Side-chain replacements in a nanobody against a putative quinol monooxygenase

The surface this nanobody covers on its target, a putative quinol monooxygenase from Ectobacillus, runs from a helical stretch across to a neighboring loop and strand, and mixes polar side chains with hydrophobic ones.

Target sequence: MIIIHATLTIDATKEALFLQEITPLLEASRAEEGNISYTLTKNAQKENEFIMVEVWKDLRAVSAHNTSTHFTAFSENARDFVIAPIELKMYEASTLK

Starting nanobody: QVQLVESGGGLVQVGGSLRLSCVVSGSYFSFSQIGWYRQAPGKRREMVADIFSEEVINYAGSVKGRFTISRDNAKKTSYLQMNNVKPEDTGVYYCRLLNEAAYWGQGTQVTVSS

Predicted structure:
């Protein structure tokens, strides 16, 4: 399975709008066949930093997500909310417990 | 802002080879999914190949076995190796990021001659 951490640093003045606009992405991503989980988290130790924690069945599921209309629609508007490039870290993993 | 610069096009004889390059800058993601497209005169722009990773690659049926897509993440560059080219491969070749809004550069012209 594939784990993704996407780090987003959000313009403080636009956090509420960001949270509103990301809801359709969360819902549609969780509905994808290859999605195991899709969770937006806020870093308790850094203001305006969010981390999307994603779990996918395989790399083909990640590729399908990246080219989906819900993802590309969000990515088109992300420039309006983010103040730094979105950093992606991707891991191949298996559940131990 | 995202910018894509295609290069490596030119005149090539039937059965010959060319290598195209696509340099990406300004992406908002540290990882990109890259596609190559082409447009012949009077036709719609069509997919040629795309790459997410060495394990996830797709080719149009018309180029499978003749073209090879690859990438160098350190250089933020994708390559399209065109082998055994045919007259039908003539056109302007474009690259784009598939995980972002469609940005199209000027492309690079490939002309296959006998």
């Amino acid at each position: 399975m594939i784990i993704i951490h996407a780090t987003l640093t959000i313009d403080a003045t636009k956090e509420a709008l960001f949270l509103q606009e990301i809801t359709p992405l969360l819902e549609a991503s969780r509905a994808e066949e290859g999605n195991i989980s899709y969770t937006l988290t806020k870093n308790a130790q850094k203001e305006n930093e969010f981390i999307m924690v994603e779990v996918w069945k395989d790399l083909r599921a990640v590729s399908a997500h990246n080219t989906s209309t819900h993802f590309t629609a969000f990515s088109e508007n992300a420039r309006d909310f983010v103040i730094a490039p979105i950093e992606l870290k991707m891991y191949e993993a298996s559940t131990l417990k | 802002q995202v910018q894509l610069v295609e290069s490596g096009g030119g005149l090539v004889q039937v059965g010959g080879s060319l290598r195209l390059s696509c340099v990406v800058s300004g992406s908002y993601f540290s990882f990109s999914q890259i596609g190559w497209y082409r447009q012949a005169p009077g036709k719609r722009r069509e997919m040629v190949a795309d790459i997410f990773s060495e394990e996830v690659i797709n080719y149009a049926g018309s180029v499978k076995g003749r073209f090879t897509i690859s990438r160098d993440n350190a250089k933020k560059t994708s390559y399209l190796q065109m082998n055994n080219v045919k007259p039908e491969d003539t056109g302007v070749y474009y690259c784009r990021l598939l995980n972002e809004a469609a940005y199209w550069g000027q492309g690079t012209q490939v002309t296959v001659s006998s």

Residues are numbered sequentially along each chain, not by an antibody scheme. Every structure and every effect on binding described here comes from computation, not experiment.

In the starting model, the binder's CDR1 loop lies against target Ile86 and Leu88, CDR2 covers the helix around target Leu59 and Ser63, and CDR3 reaches from target Asn66 to Arg79. Each variant is made from the best design so far.

With Leu98→Ser in CDR3, predicted binding deteriorates relative to the starting design. The leucine rests against target Thr67, whereas the serine variant cannot be placed reliably on the target. Losing that nonpolar contact may be the cause, and Leu98 stays.

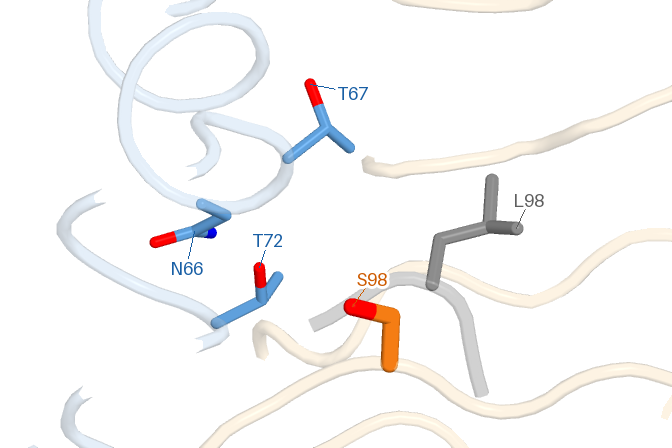
Leu98→Ser is overlaid on the earlier pose, with the old side chain in gray, the new one in orange, and target Asn66, Thr67 and Thr72 in blue. Dashes in these pictures mark polar contacts in a single prediction; the description keeps to bonds found in a majority of the models.

If the binder carries Ser27→Met in CDR1, it is expected to bind less strongly. The serine has no consistent target contact, and the methionine variant has no dependable binding arrangement, so the contacts do not explain the loss. Ser27 is retained.

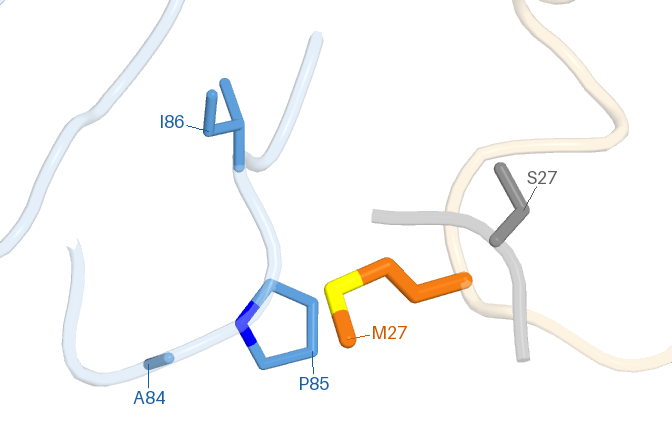
Ser27→Met is overlaid on the earlier pose beside target Ala84, Pro85 and Ile86.

Phe29→Met in CDR1 gives a poorer predicted binder than the starting design. The ring lies against target Phe71, Ser75, Ile86 and Leu88, and with methionine the binder's placement becomes uncertain. A flexible, unbranched chain may be a poor substitute for the ring there, and the replacement is dropped.

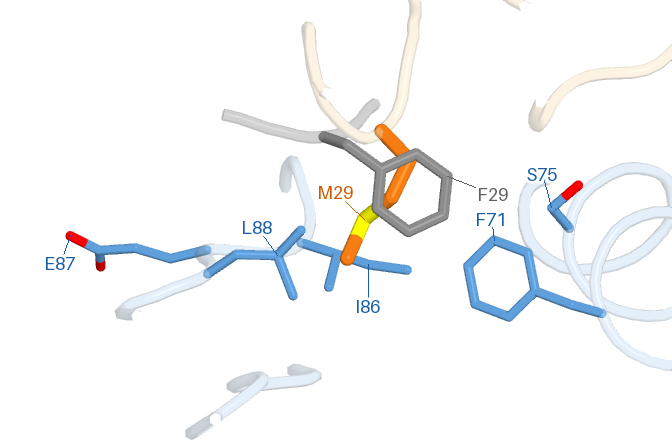
Phe29→Met is overlaid on the earlier pose with target Phe71, Ser75, Ile86, Glu87 and Leu88.

When Phe29→Leu is introduced, modelled binding improves. The leucine only grazes target Leu88, and the binder shifts on the target. Binder Tyr28 gives up its contacts with target Arg79 and Val82 and its backbone hydrogen bond with Ile86. In exchange, hydrogen bonds form from binder Gln33 to target Asn66, from the backbone of binder Glu55 to target Arg60, and from binder Asn58 to target Ser63. The gain seems to come from this new seating more than from the leucine's own contact. Leu29 is carried forward.

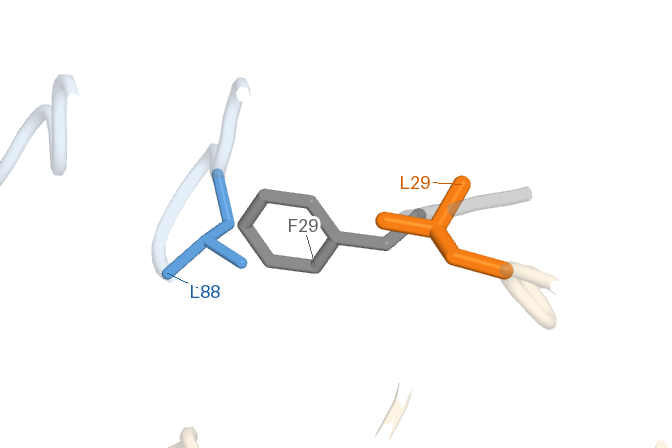
Phe29→Leu is shown with target Leu88, the earlier binder overlaid on the new pose.

After Ser30→Arg + Glu100→Trp, predicted binding improves. Position 30, in CDR1, has no stable target contact before or after. In CDR3, Glu100 only brushes target Phe71 and Ser75, but the tryptophan settles among target Ala6, Leu8, Ile22, Leu25, Tyr38, Met52, Phe71, Phe74 and Ile86, and donates a hydrogen bond to target Glu54. This largely hydrophobic pocket suits a broad aromatic ring much better than a carboxylate. The tryptophan is the likelier contributor, although no variant separates the two replacements. Both are kept.

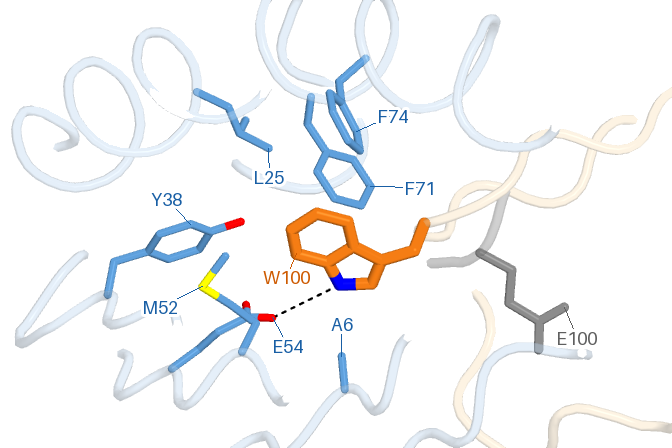
Glu100→Trp is shown with target Ala6, Leu25, Tyr38, Met52, Glu54, Phe71 and Phe74.

With Gln33→Glu in CDR1, computed binding deteriorates sharply against the best design so far. Glutamine hydrogen-bonds to target Ser63 and Asn66. Glutamate keeps the Ser63 bond but merely lies against Asn66 and Thr67, and the salt bridge between binder Arg96 and target Glu76 disappears. Since the two side chains are so alike in shape, the loss of the amide donor or the added charge is probably responsible. Gln33 stays.

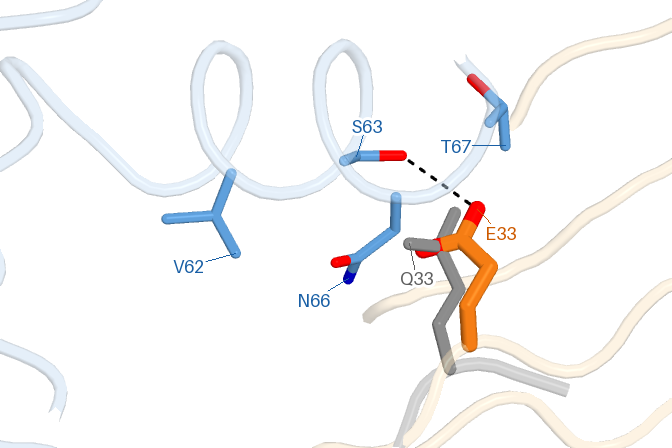
Gln33→Glu is shown with target Val62, Ser63, Asn66 and Thr67.

If Leu98→Phe is made in CDR3, the binder is expected to bind about as strongly. In the current pose the leucine only skims target Asn66, Thr67, Phe71 and Thr72. The ring sits more firmly against Asn66, Thr67 and Thr72, but these polar residues may offer little reward for extra hydrophobic surface. The replacement is not adopted.

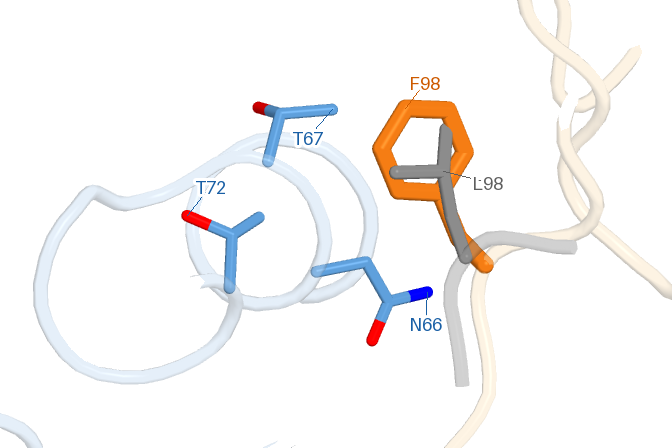
Leu98→Phe is shown with target Asn66, Thr67 and Thr72.

Phe31→Asn in CDR1 is predicted to be on par with the best design so far. Both side chains contact target Met90, which suggests that this contact does not depend on an aromatic ring. Phe31 remains.

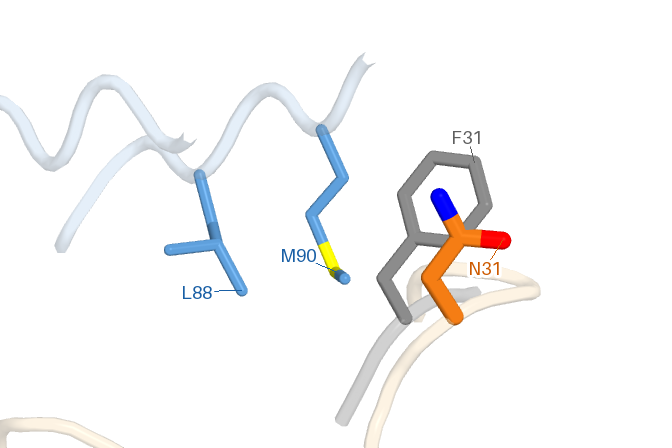
Phe31→Asn is shown with target Leu88 and Met90.

When Asn99→Tyr is introduced into CDR3, modelled binding weakens. The asparagine lightly touches target Phe71 and Ser75, while the tyrosine lies against target Ile86 and Leu88. That added packing does not explain a loss, though a bulky ring beside binder Trp100 might strain the loop. Asn99 is retained.

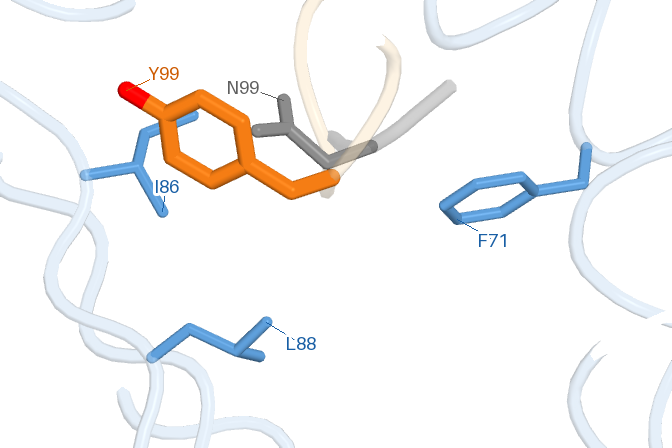
Asn99→Tyr is shown with target Phe71, Ile86 and Leu88.

After Phe31→Thr + Arg96→Ser, predicted binding deteriorates. The threonine keeps only a glancing contact with target Met90. In CDR3, Arg96 lies along target Thr72, hydrogen-bonds to its backbone and to Ser75, and forms a salt bridge with Glu76. The short serine does none of this, although the backbone of binder Leu98 gains a hydrogen bond to target Asn66. Because position 31 tolerates asparagine, the missing arginine is the more plausible cause, but it is not tested alone. Neither replacement is kept.

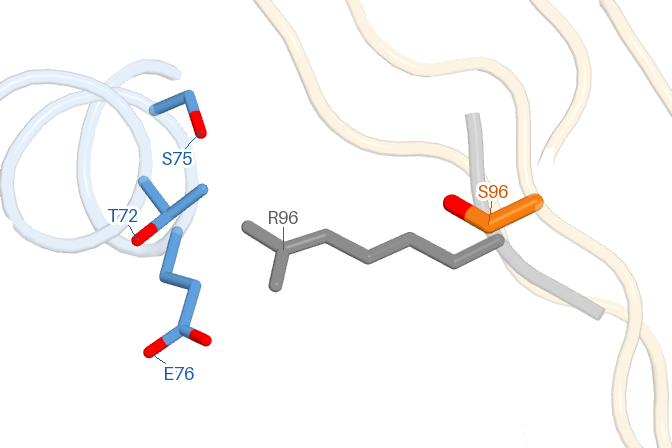
Arg96→Ser is shown with target Thr72, Ser75 and Glu76.

With Ala102→Val in CDR3, computed binding falls below that of the best design so far. Both residues touch target Ser75 and Glu76, but only alanine makes a main-chain hydrogen bond with the Ser75 backbone. Target Glu76 also loses its salt bridge with binder Arg96 and its hydrogen bond from binder Trp104, while binder Gln33 gains contact with target Asn66 and Thr67. The branched valine probably holds the loop off the helix, and Ala102 stays.

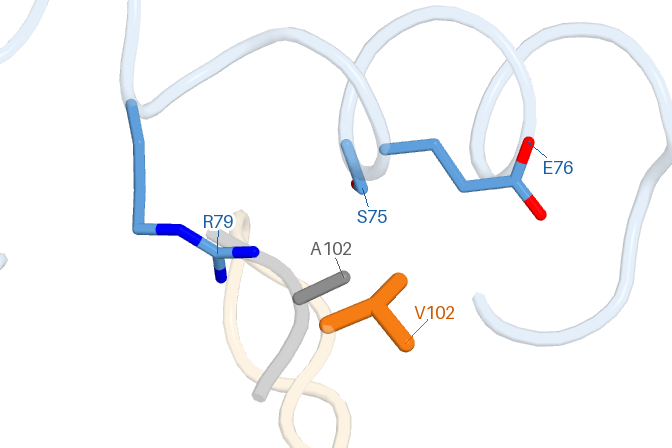
Ala102→Val is shown with target Ser75, Glu76 and Arg79.

If the binder carries Gln33→Val, it is expected to bind far less strongly. Valine's side chain cannot make the glutamine's hydrogen bonds to target Ser63 and Asn66, and the variant finds no reliable position on the target. Together with the glutamate result, this points to a need for a neutral amide of sufficient reach. Gln33 is kept.

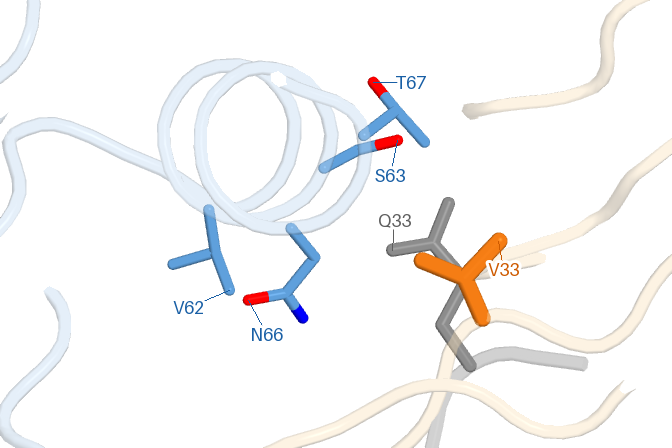
Gln33→Val is shown with target Val62, Ser63, Asn66 and Thr67.

Phe52→Leu in CDR2 gives a better predicted binder. The leucine preserves the ring's contacts with target Leu59, Val62 and Ser63 and gives up the one with Met90. A smaller aliphatic side chain may fit this helix face more comfortably, though no new contact accounts for the gain. Leu52 is carried forward.

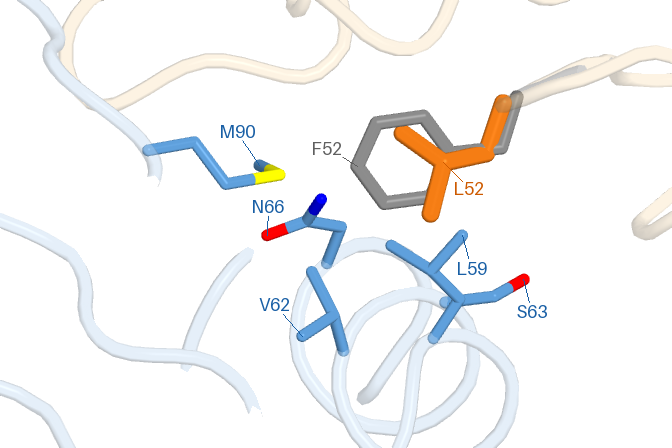
Phe52→Leu is shown with target Leu59, Val62, Ser63, Asn66 and Met90.

When Tyr28→Phe is introduced into CDR1, modelled binding is essentially unchanged. Neither ring has a lasting target contact in this pose, so removing the hydroxyl presumably costs nothing at the interface. The replacement is set aside.

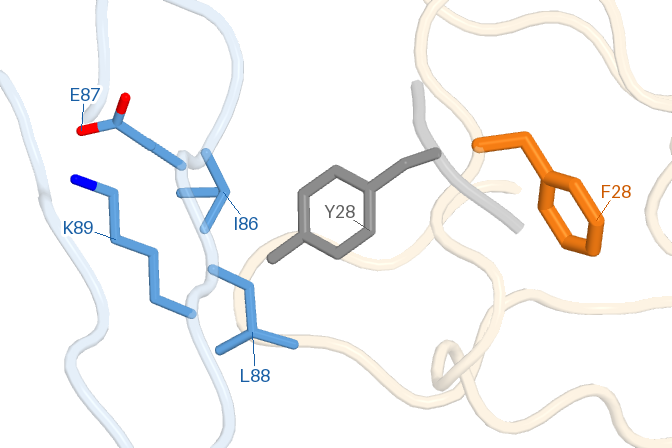
Tyr28→Phe is shown with target Ile86, Glu87, Leu88 and Lys89.

After Gly26→Thr + Phe31→Trp, both in CDR1, predicted binding remains comparable. Position 26 does not consistently engage the target with either residue, and the tryptophan lies against target Leu88 and Met90 just as the phenylalanine now does. The larger ring finds no additional partner, and neither replacement is adopted.

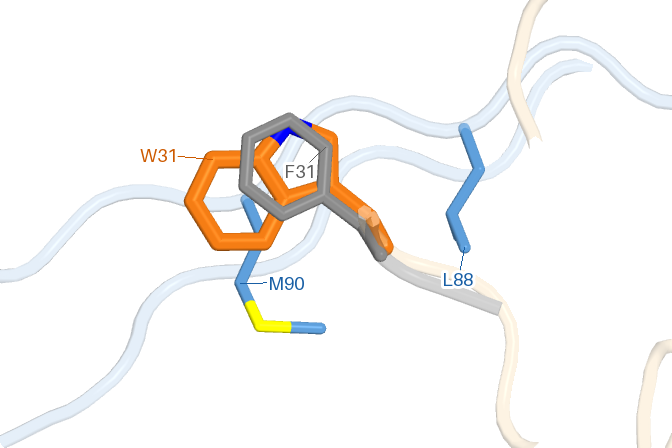
Phe31→Trp is shown with target Leu88 and Met90.

With Tyr28→Phe + Ala102→Val, computed binding deteriorates. Position 28 still has no regular target partner. Val102 gains a backbone hydrogen bond to target Arg79 but again loses the one with Ser75, and binder Arg96 loses its hydrogen bonds to target Thr72 and Ser75 and its packing against Glu76. The single replacements implicate the valine, which is unfavorable alone while Phe28 is neutral. The pair is dropped.

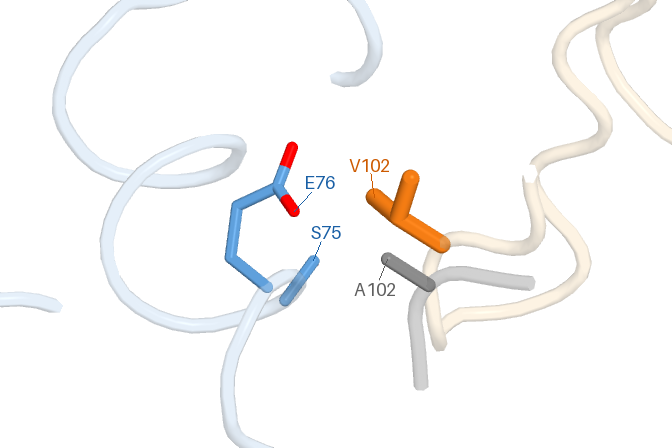
Ala102→Val is shown with target Ser75 and Glu76.

If Tyr28→Arg is made in CDR1, the binder is expected to bind more strongly. Neither residue holds a steady contact with the target, and binder Trp100 loses its hydrogen bond to target Glu54, so the contacts leave the gain unexplained. Longer-range attraction to target Glu87 is only a possibility. Arg28 is kept.

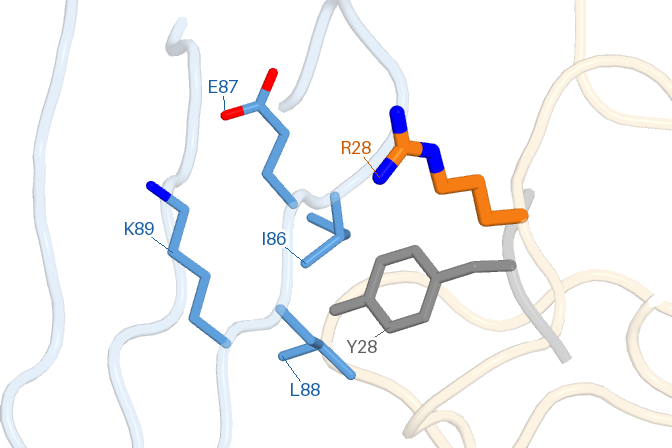
Tyr28→Arg is shown with target Ile86, Glu87, Leu88 and Lys89.

The best design overall carries Tyr28→Arg + Phe29→Leu + Ser30→Arg + Phe52→Leu + Glu100→Trp. It is predicted to bind far better than the starting nanobody, and its interface is modelled with confidence.

Final nanobody: QVQLVESGGGLVQVGGSLRLSCVVSGSRLRFSQIGWYRQAPGKRREMVADILSEEVINYAGSVKGRFTISRDNAKKTSYLQMNNVKPEDTGVYYCRLLNWAAYWGQGTQVTVSS

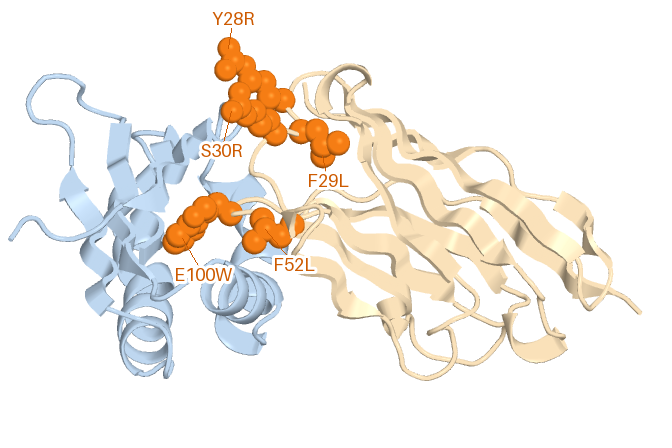
The whole final complex is shown with the target in pale blue, the binder in pale orange, and the side chains that differ from the start as orange spheres.

Against this target, the predictions favor a hydrophobic anchor supported by specific polar contacts. Tryptophan at binder position 100, introduced together with Arg30, fills the pocket lined by target Leu25, Tyr38, Phe71 and Phe74, and its hydrogen bond to Glu54 appears dispensable. Glutamine at 33 serves target Ser63 and Asn66, arginine at 96 engages target Thr72, Ser75 and Glu76, and a small alanine at 102 lets the backbone pair with target Ser75. Leucine is preferred to phenylalanine at 52, against target Leu59 and Val62, and at 29, where it comes with the pose in which binder Glu55 and Asn58 hydrogen-bond to the helix.

The predictions leave latitude at binder position 31, accept leucine or phenylalanine at 98, and favor arginine at 28 without a direct contact. They weigh most heavily against glutamate or valine at 33. They also disfavor tyrosine at 99, valine at 102, probably serine at 96, and, in the starting design, serine at 98 or methionine at 27 or 29.